Client: What surface does this nanobody cover on its target, the STAS domain-containing protein from Geodermatophilus?

Target: MLHTHDRALVATLDRSAGTIRVSGHLTSLGADLVRGTADQLRSDGHLRVTLDVRGVRAADDEGWAVLRELHRDFRRDGGELLIRG

Starting nanobody: QVQLVESGGGLAKPGGSLRLSCVATGTILRNAILGWYRQAPGKDRELVAEIRRNRAPVYADSVKGRFTISRDDAKNAVYLQMSDLKSEDTAVYYCNIDGIQRIGGNVEFYDYWGQGTRVTVSS

A model of the two together, with the target as the first chain:
């Protein structure tokens, strides 16, 4: 059974491309996973990180707020977070 | 249509207090980064204070300890309590919301500004 995570966010990381693909529910917990993953890519030397959220089925206000904050934080630090919707 | 309505500006004496208010219609504030900026004549617009969802506010050094930003998500409002006002605080103050939303299957960032409220501090 591979569907027990349908209320959670699932992230797939392509380290060589600097891409994070996510699906599921973007809540504060899911957004924290995204933030940690993006920070890891930044520490690995990716100035530009692509976050693909086309697989997000639902998001709450906190999930959206974290994405906006993360985007601002990347720009403040001299990088870029490209969000594909 | 999004509208931001600022109020609370005016004349104050040095050492005085003012409370600025910004009320939004046509959008909600609770998932956005909210800010107050100011622009004095002949100067660039500068950040005064910024507040994020569930985060400690950030302040310009020149206003730390004197100004307090707060939010009221139920009233869709952001506030700036200004205390110990100085002549250097004279400026037009602008409310800003900086957010993200999904429209037509696409993720878009948005950035809305109020029209400004003037604060004048003079003896």
């Amino acid at each position: 059974m591979l569907h027990t995570h349908d209320r959670a966010l699932v992230a797939t990381l392509d380290r060589s491309a600097g891409t994070i693909r996510v699906s599921g529910h973007l809540t504060s917990l899911g957004a924290d996973l995204v933030r940690g993953t993006a920070d890891q890519l930044r520490s690995d030397g990716h100035l530009r990180v692509t976050l693909d959220v086309r697989g997000v089925r639902a998001a709450d206000d906190e999930g959206w707020a974290v994405l906006r904050e993360l985007h601002r934080d990347f720009r403040r630090d001299g990088g870029e977070l490209l969000i594909r919707g | 249509q999004v509208q931001l309505v600022e109020s609370g500006g005016g004349l104050a004496k040095p050492g005085g207090s003012l409370r600025l208010s910004c009320v939004a219609t046509g959008t909600i504030l609770r998932n956005a980064i909210l800010g107050w900026y100011r622009q004095a004549p002949g100067k660039d617009r500068e950040l005064v204070a910024e507040i994020r969802r569930n985060r400690a506010p950030v302040y310009a050094d020149s206003v730390k300890g004197r100004f307090t930003i707060s939010r009221d998500d139920a009233k869709n409002a952001v506030y700036l309590q200004m205390s110990d006002l100085k002549s250097e605080d004279t400026a037009v103050y602008y409310c800003n919301i900086d957010g993200i939303q999904r429209i037509g299957g696409n993720v878009e960032f948005y950035d809305y500004w109020g029209q400004g409220t003037r604060v004048t501090v003079s003896s």

Consultant: A mostly helical face, where target Asp61, Glu69 and Asp73 lie among Arg68, Arg72 and Arg76, beside a hydrophobic patch around Trp64 and Ile83. All structures and binding effects here are computed, not measured. Numbering runs sequentially along each chain, without an antibody scheme.

Client: In the binder's CDR2, what about phenylalanine in place of Asn54 with glutamine in place of Arg55?

Consultant: Predicted binding is essentially unchanged. Phenylalanine trades a hydrogen bond to target Glu62 for packing against Glu62 and Ala65. Glutamine gives up a salt bridge to target Glu69 but removes a positive charge near Arg35, so gains and losses may cancel. The starting design remains the template, the best so far, on which each variant is built.

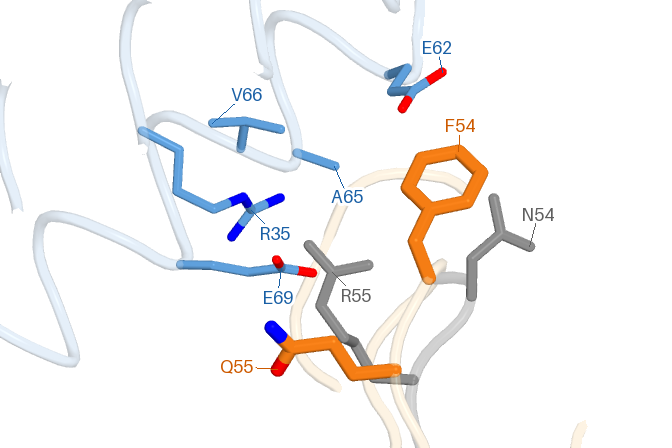
Phenylalanine and glutamine in place of Asn54 and Arg55, with old side chains gray, new ones orange, and target residues including Arg35, Glu62 and Glu69 blue. Throughout, dashed lines are the polar contacts of just the one model drawn; the description keeps to bonds found in a majority of the models.

Client: And tyrosine in place of Arg30, in CDR1?

Consultant: Predicted binding is reduced. Arginine lies against target Asp61 and forms a salt bridge that neutral tyrosine cannot supply. That is a plausible cause, though the variant cannot be placed reliably.

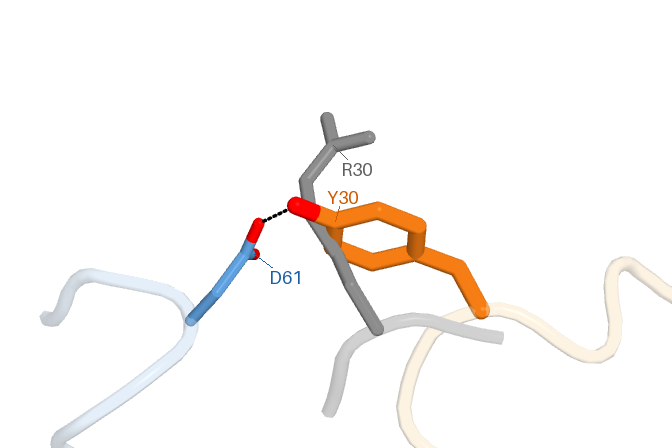
Tyrosine in place of Arg30, with target Asp61.

Client: What about asparagine in place of Ile28 in CDR1, with tyrosine in place of Val58 in CDR2?

Consultant: The pair is computed to be favorable and enters the template. Neither position touches the target consistently before or after, so the contacts leave the gain unexplained.

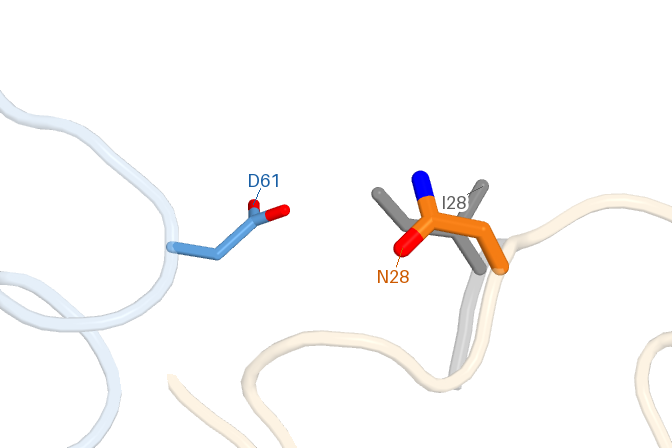
Asparagine in place of Ile28, with target Asp61.

Client: How does isoleucine in place of Asn31 fare in CDR1?

Consultant: The modelled interface deteriorates. Asparagine rests against target Asp61, Trp64 and Ala65, whereas isoleucine loses Ala65. Its branched, nonpolar shape may fit poorly here, even though binder Glu50 gains a salt bridge to target Arg76.

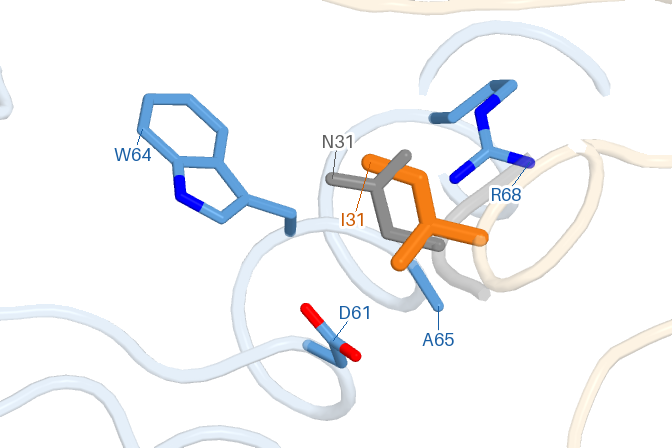
Isoleucine in place of Asn31, with target Asp61, Trp64 and Ala65.

Client: Suppose CDR2 takes leucine in place of both Arg52 and Arg53, and CDR3 isoleucine in place of Gly105?

Consultant: That is computed to be unfavorable, with no dependable binding geometry. In the template, Arg52 pairs with target Asp73 and Arg53 with target Glu62, while Gly105 only grazes target Gly85. Leucines may suit those acidic neighbors poorly, but no single substitution can be blamed.

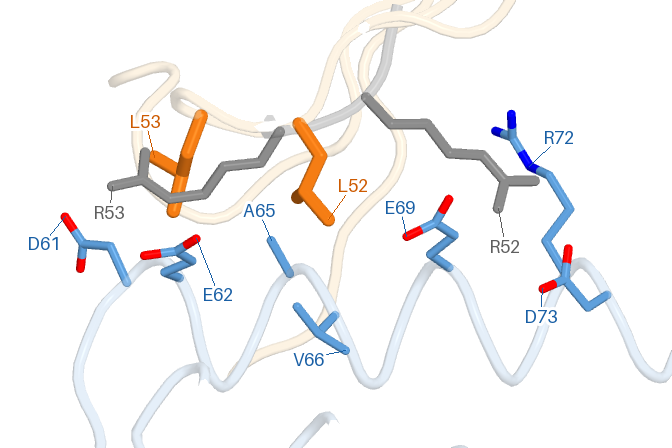
Leucines in place of Arg52 and Arg53, with target Glu62, Glu69 and Asp73.

Client: And tyrosine in place of Arg52, alone?

Consultant: Predicted binding is sharply reduced. Arginine packs against target Glu69 and bridges to Asp73, despite the nearby positive charges of Arg72 and Arg76. Losing that bridge may be costly in this version of the loop, but tyrosine's placement is uncertain.

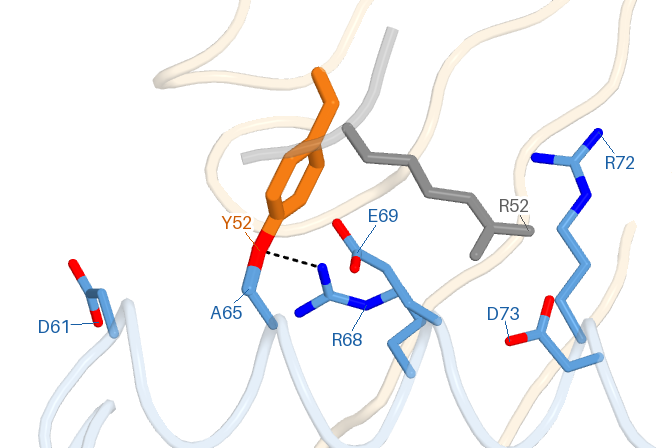
Tyrosine in place of Arg52, with target Glu69, Arg72 and Asp73.

Client: In CDR3, what does valine in place of Asn106 do?

Consultant: It is computed to be unfavorable. Asparagine merely brushes target Gly85, and the variant has no trustworthy pose, so the contacts offer no explanation.

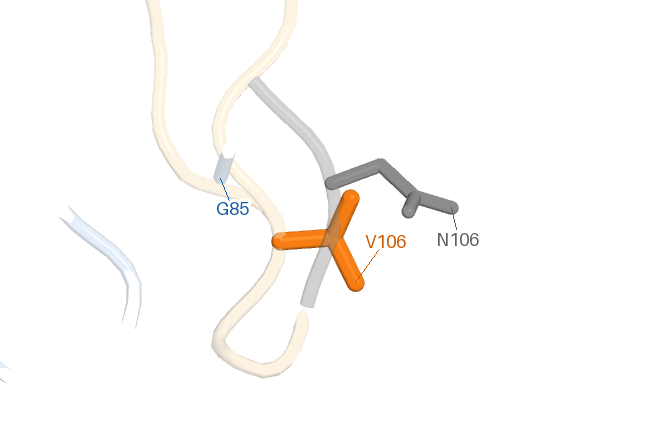
Valine in place of Asn106, with target Gly85.

Client: What about tyrosine in place of Arg52, alanine in place of Arg53 and serine in place of Asn54 together?

Consultant: Predicted binding is improved, and all three join the template. The loop gives up its salt bridges to target Asp73 and Glu62, and its hydrogen bond to Glu62, and gathers around target Glu69. Tyrosine packs against that glutamate, serine hydrogen-bonds to it, and alanine adds a backbone hydrogen bond. Since tyrosine alone is unfavorable, its smaller neighbors may let the loop settle differently.

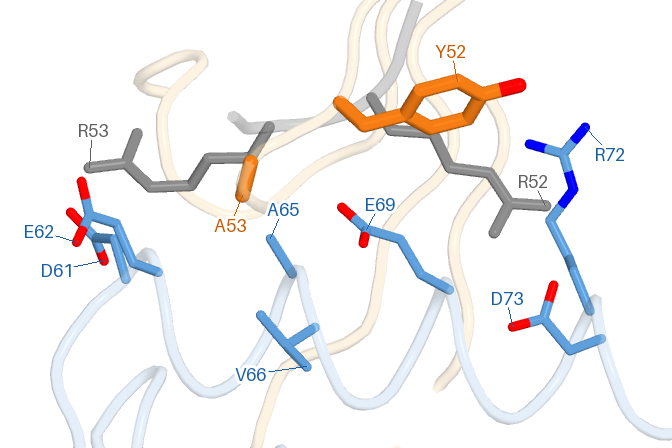
Tyrosine and alanine in place of Arg52 and Arg53, with target Glu62, Glu69 and Asp73.

Client: Further along CDR2, what about threonine in place of Pro57?

Consultant: The modelled interface improves greatly, making this the template. Neither residue holds a steady contact with the target, but binder Tyr52 gains packing against target Arg72 and a hydrogen bond to Asp73, and binder Glu50 bridges to target Arg76. Binder Arg55 leaves target Arg35 and Glu69, and binder Ser54 holds that glutamate only through a backbone hydrogen bond. Removing proline's rigid ring may let the loop reseat.

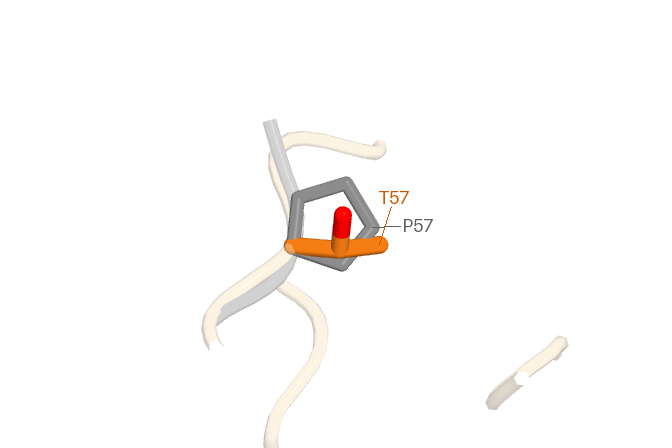
Threonine in place of Pro57, with the old binder laid onto the new pose and no target residue close enough to draw.

Client: And aspartate in place of Tyr52 with arginine in place of Ser54?

Consultant: Predicted binding is greatly reduced, and no reliable pose emerges. The template's Tyr52 lies against target Glu69, Arg72 and Asp73 and hydrogen-bonds to Asp73 and Arg76. Short, negative aspartate probably cannot do the same, though arginine may also disturb the backbone bond from binder position 54 to target Glu69.

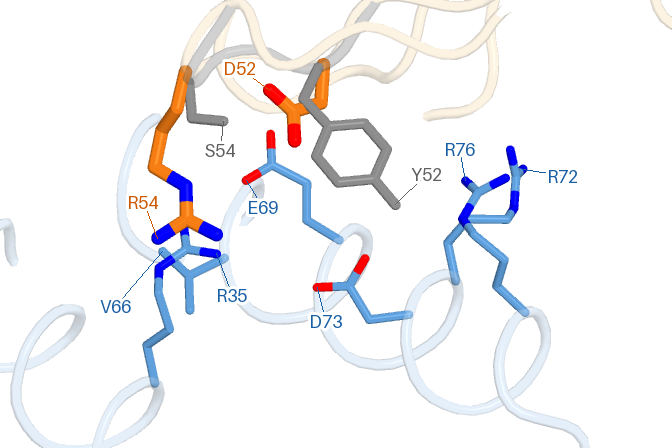
Aspartate and arginine in place of Tyr52 and Ser54, laid onto the earlier design's pose, with target Arg35, Glu69 and Asp73.

Client: What about just glutamate in place of Tyr52?

Consultant: That is computed to be strongly unfavorable. Its geometry is uncertain, but losing the ring and bringing a negative charge toward target Glu69 and Asp73 may outweigh any attraction to the nearby arginines.

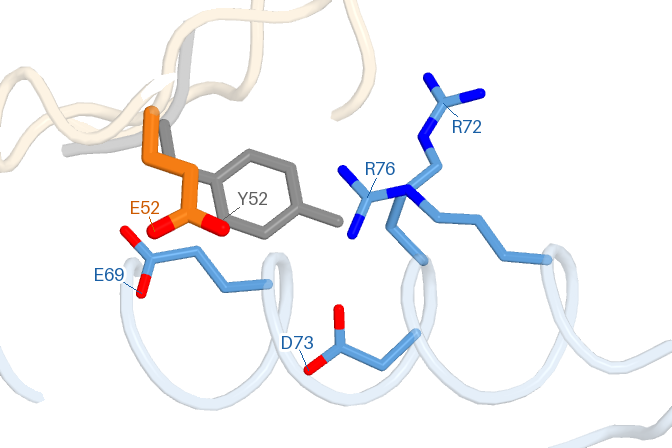
Glutamate in place of Tyr52, with target Glu69, Arg72, Asp73 and Arg76.

Client: Back in CDR3, how does valine in place of Ile100 fare?

Consultant: The modelled interface deteriorates markedly. Isoleucine reaches target Trp64, Leu67, Arg68 and Ile83. Valine, one carbon smaller, loses Leu67 and Ile83, probably leaving the hydrophobic patch underfilled. Binder Arg30 also loses its packing against target Asp61.

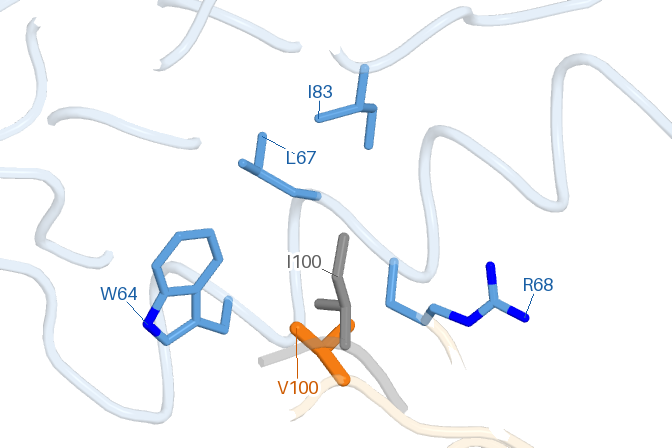
Valine in place of Ile100, with target Trp64, Leu67, Arg68 and Ile83.

Client: Take tyrosine in place of Ser54 and, in CDR3, histidine in place of Arg102 and leucine in place of Phe109. What follows?

Consultant: Predicted binding is much reduced. Tyrosine exchanges the backbone bond to target Glu69 for contact with Val66. Histidine still touches target Trp64 but lacks arginine's hydrogen bonds to the backbone of target Val53 and Val56. Leucine keeps target His71 while losing Arg68 and Ile83. Any of these losses could contribute.

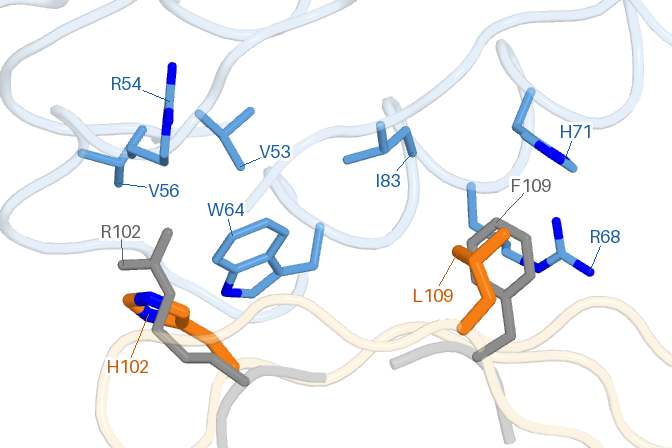
Histidine and leucine in place of Arg102 and Phe109, with target Val53, Val56, Trp64, His71 and Ile83.

Client: And glutamate in place of Asp98, also in CDR3?

Consultant: Predicted binding is about unchanged, so the template keeps aspartate. Both acids form salt bridges with target Arg68 and Arg72, suggesting that charge matters more here than length.

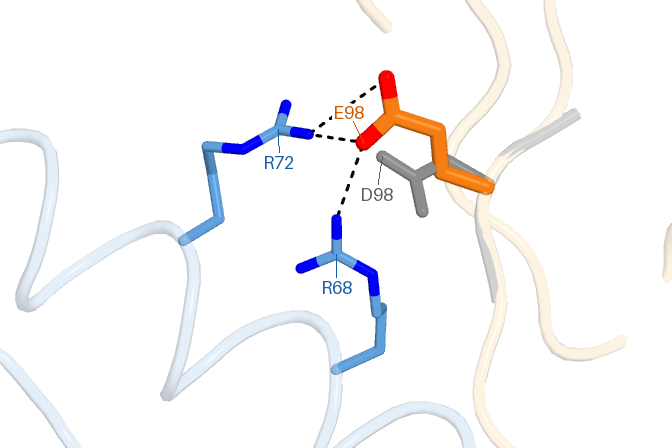
Glutamate in place of Asp98, with target Arg68 and Arg72.

Client: What about phenylalanine in place of both Asn31 and Tyr58?

Consultant: The modelled interface holds roughly level, and the template stays. Binder position 31 keeps target Asp61 and adds Glu62, while some packing is lost elsewhere. Binder Tyr58 by now rests against target Arg76, as does phenylalanine, so that contact seems not to need the hydroxyl.

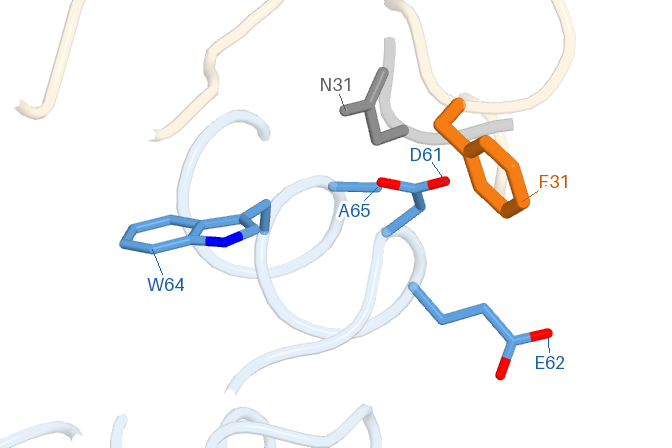
Phenylalanine in place of Asn31, with target Asp61 and Glu62.

Client: How about glutamate in place of Ser54 with isoleucine in place of Phe109?

Consultant: This variant is computed to be highly unfavorable. Glutamate gains a salt bridge to target Arg35, but loses serine's backbone bond and sits near the like charges of target Asp32 and Glu69. Isoleucine only skims target Arg68 and His71, where the ring packs against both and Ile83. Repulsion and lost packing may both matter.

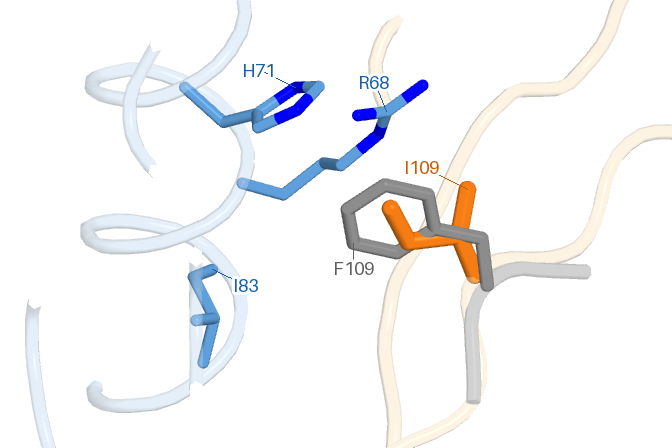
Isoleucine in place of Phe109, with target Arg68, His71 and Ile83.

Client: And methionine in place of Ile100?

Consultant: Predicted binding is reduced. Methionine reaches the same target residues, although binder Arg30 loses packing against target Asp61. Isoleucine's stiffer, branched shape may fit the patch better than a flexible chain.

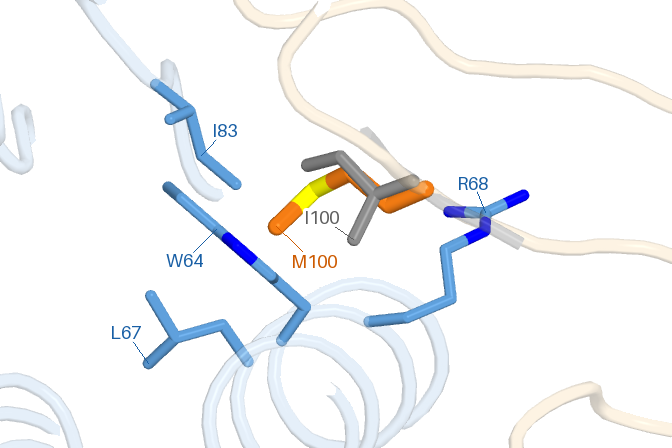
Methionine in place of Ile100, with target Trp64, Leu67, Arg68 and Ile83.

Client: What happens with leucine in place of Arg102?

Consultant: The modelled interface deteriorates. Leucine preserves contact with target Trp64, but its side chain cannot hydrogen-bond to the backbone of target Val53 and Val56. That suggests arginine's polar tip contributes beyond packing.

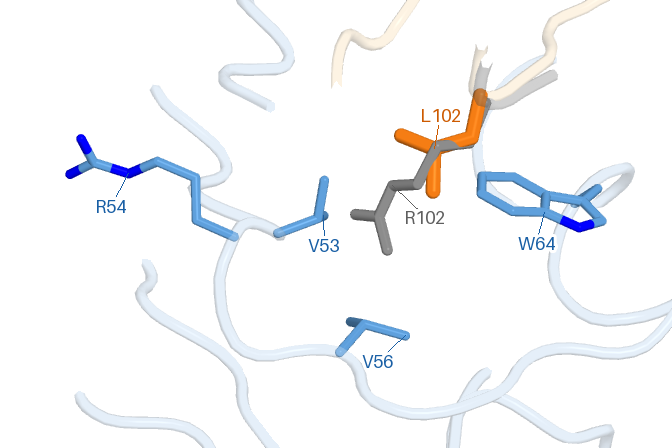
Leucine in place of Arg102, with target Val53, Val56 and Trp64.

Client: And serine in place of Asn31?

Consultant: Predicted binding is improved, and serine enters the template. Asparagine at this stage touches only target Asp61, while serine also meets Ala65. A small polar side chain may let CDR1 sit closer to the helix.

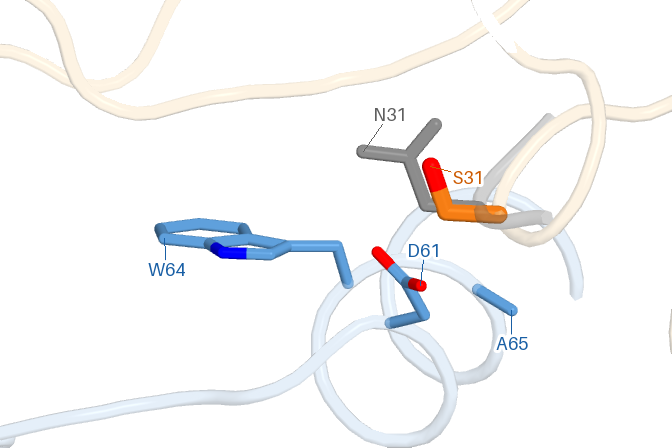
Serine in place of Asn31, with target Asp61, Trp64 and Ala65.

Client: Which design is best overall?

Consultant: That last variant, whose predicted binding is greatly improved over the start. It carries Asn28, Ser31, Tyr52, Ala53, Ser54, Thr57 and Tyr58, and its interface is modelled with confidence.

Final nanobody: QVQLVESGGGLAKPGGSLRLSCVATGTNLRSAILGWYRQAPGKDRELVAEIYASRATYYADSVKGRFTISRDDAKNAVYLQMSDLKSEDTAVYYCNIDGIQRIGGNVEFYDYWGQGTRVTVSS

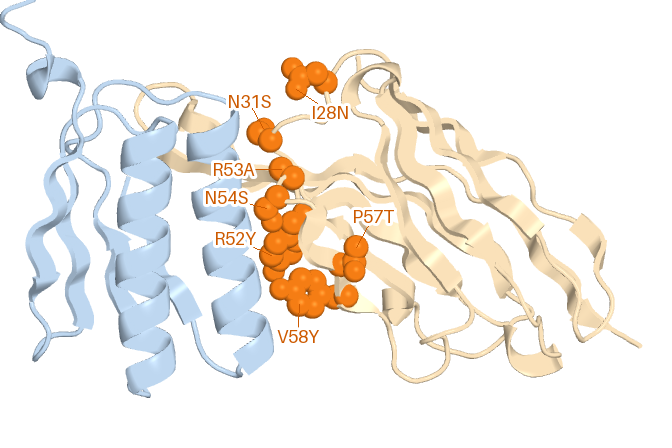
The final complex, with the target pale blue, the binder pale orange and side chains that differ from the start as orange spheres.

Client: So what does this target want from a binder?

Consultant: In CDR3, the predictions favor Ile100 filling the patch at target Trp64 and Leu67, Arg102 reaching the target backbone, and either acid at position 98 facing target Arg68 and Arg72. Binder Phe109 also appears useful, though it never changes alone.

In CDR2, they favor Tyr52 against target Glu69, Arg72 and Asp73 when accompanied by small residues at 53 and 54, and threonine over proline at 57. Binder Glu50 pairs with the target's arginines. In CDR1, they favor Arg30 and a small, polar Ser31 beside target Asp61.

They argue against an acid at binder position 52, tyrosine there in the otherwise original loop, isoleucine at 31, a shorter or more flexible side chain at 100, and giving up the polar contacts of Arg30 or Arg102.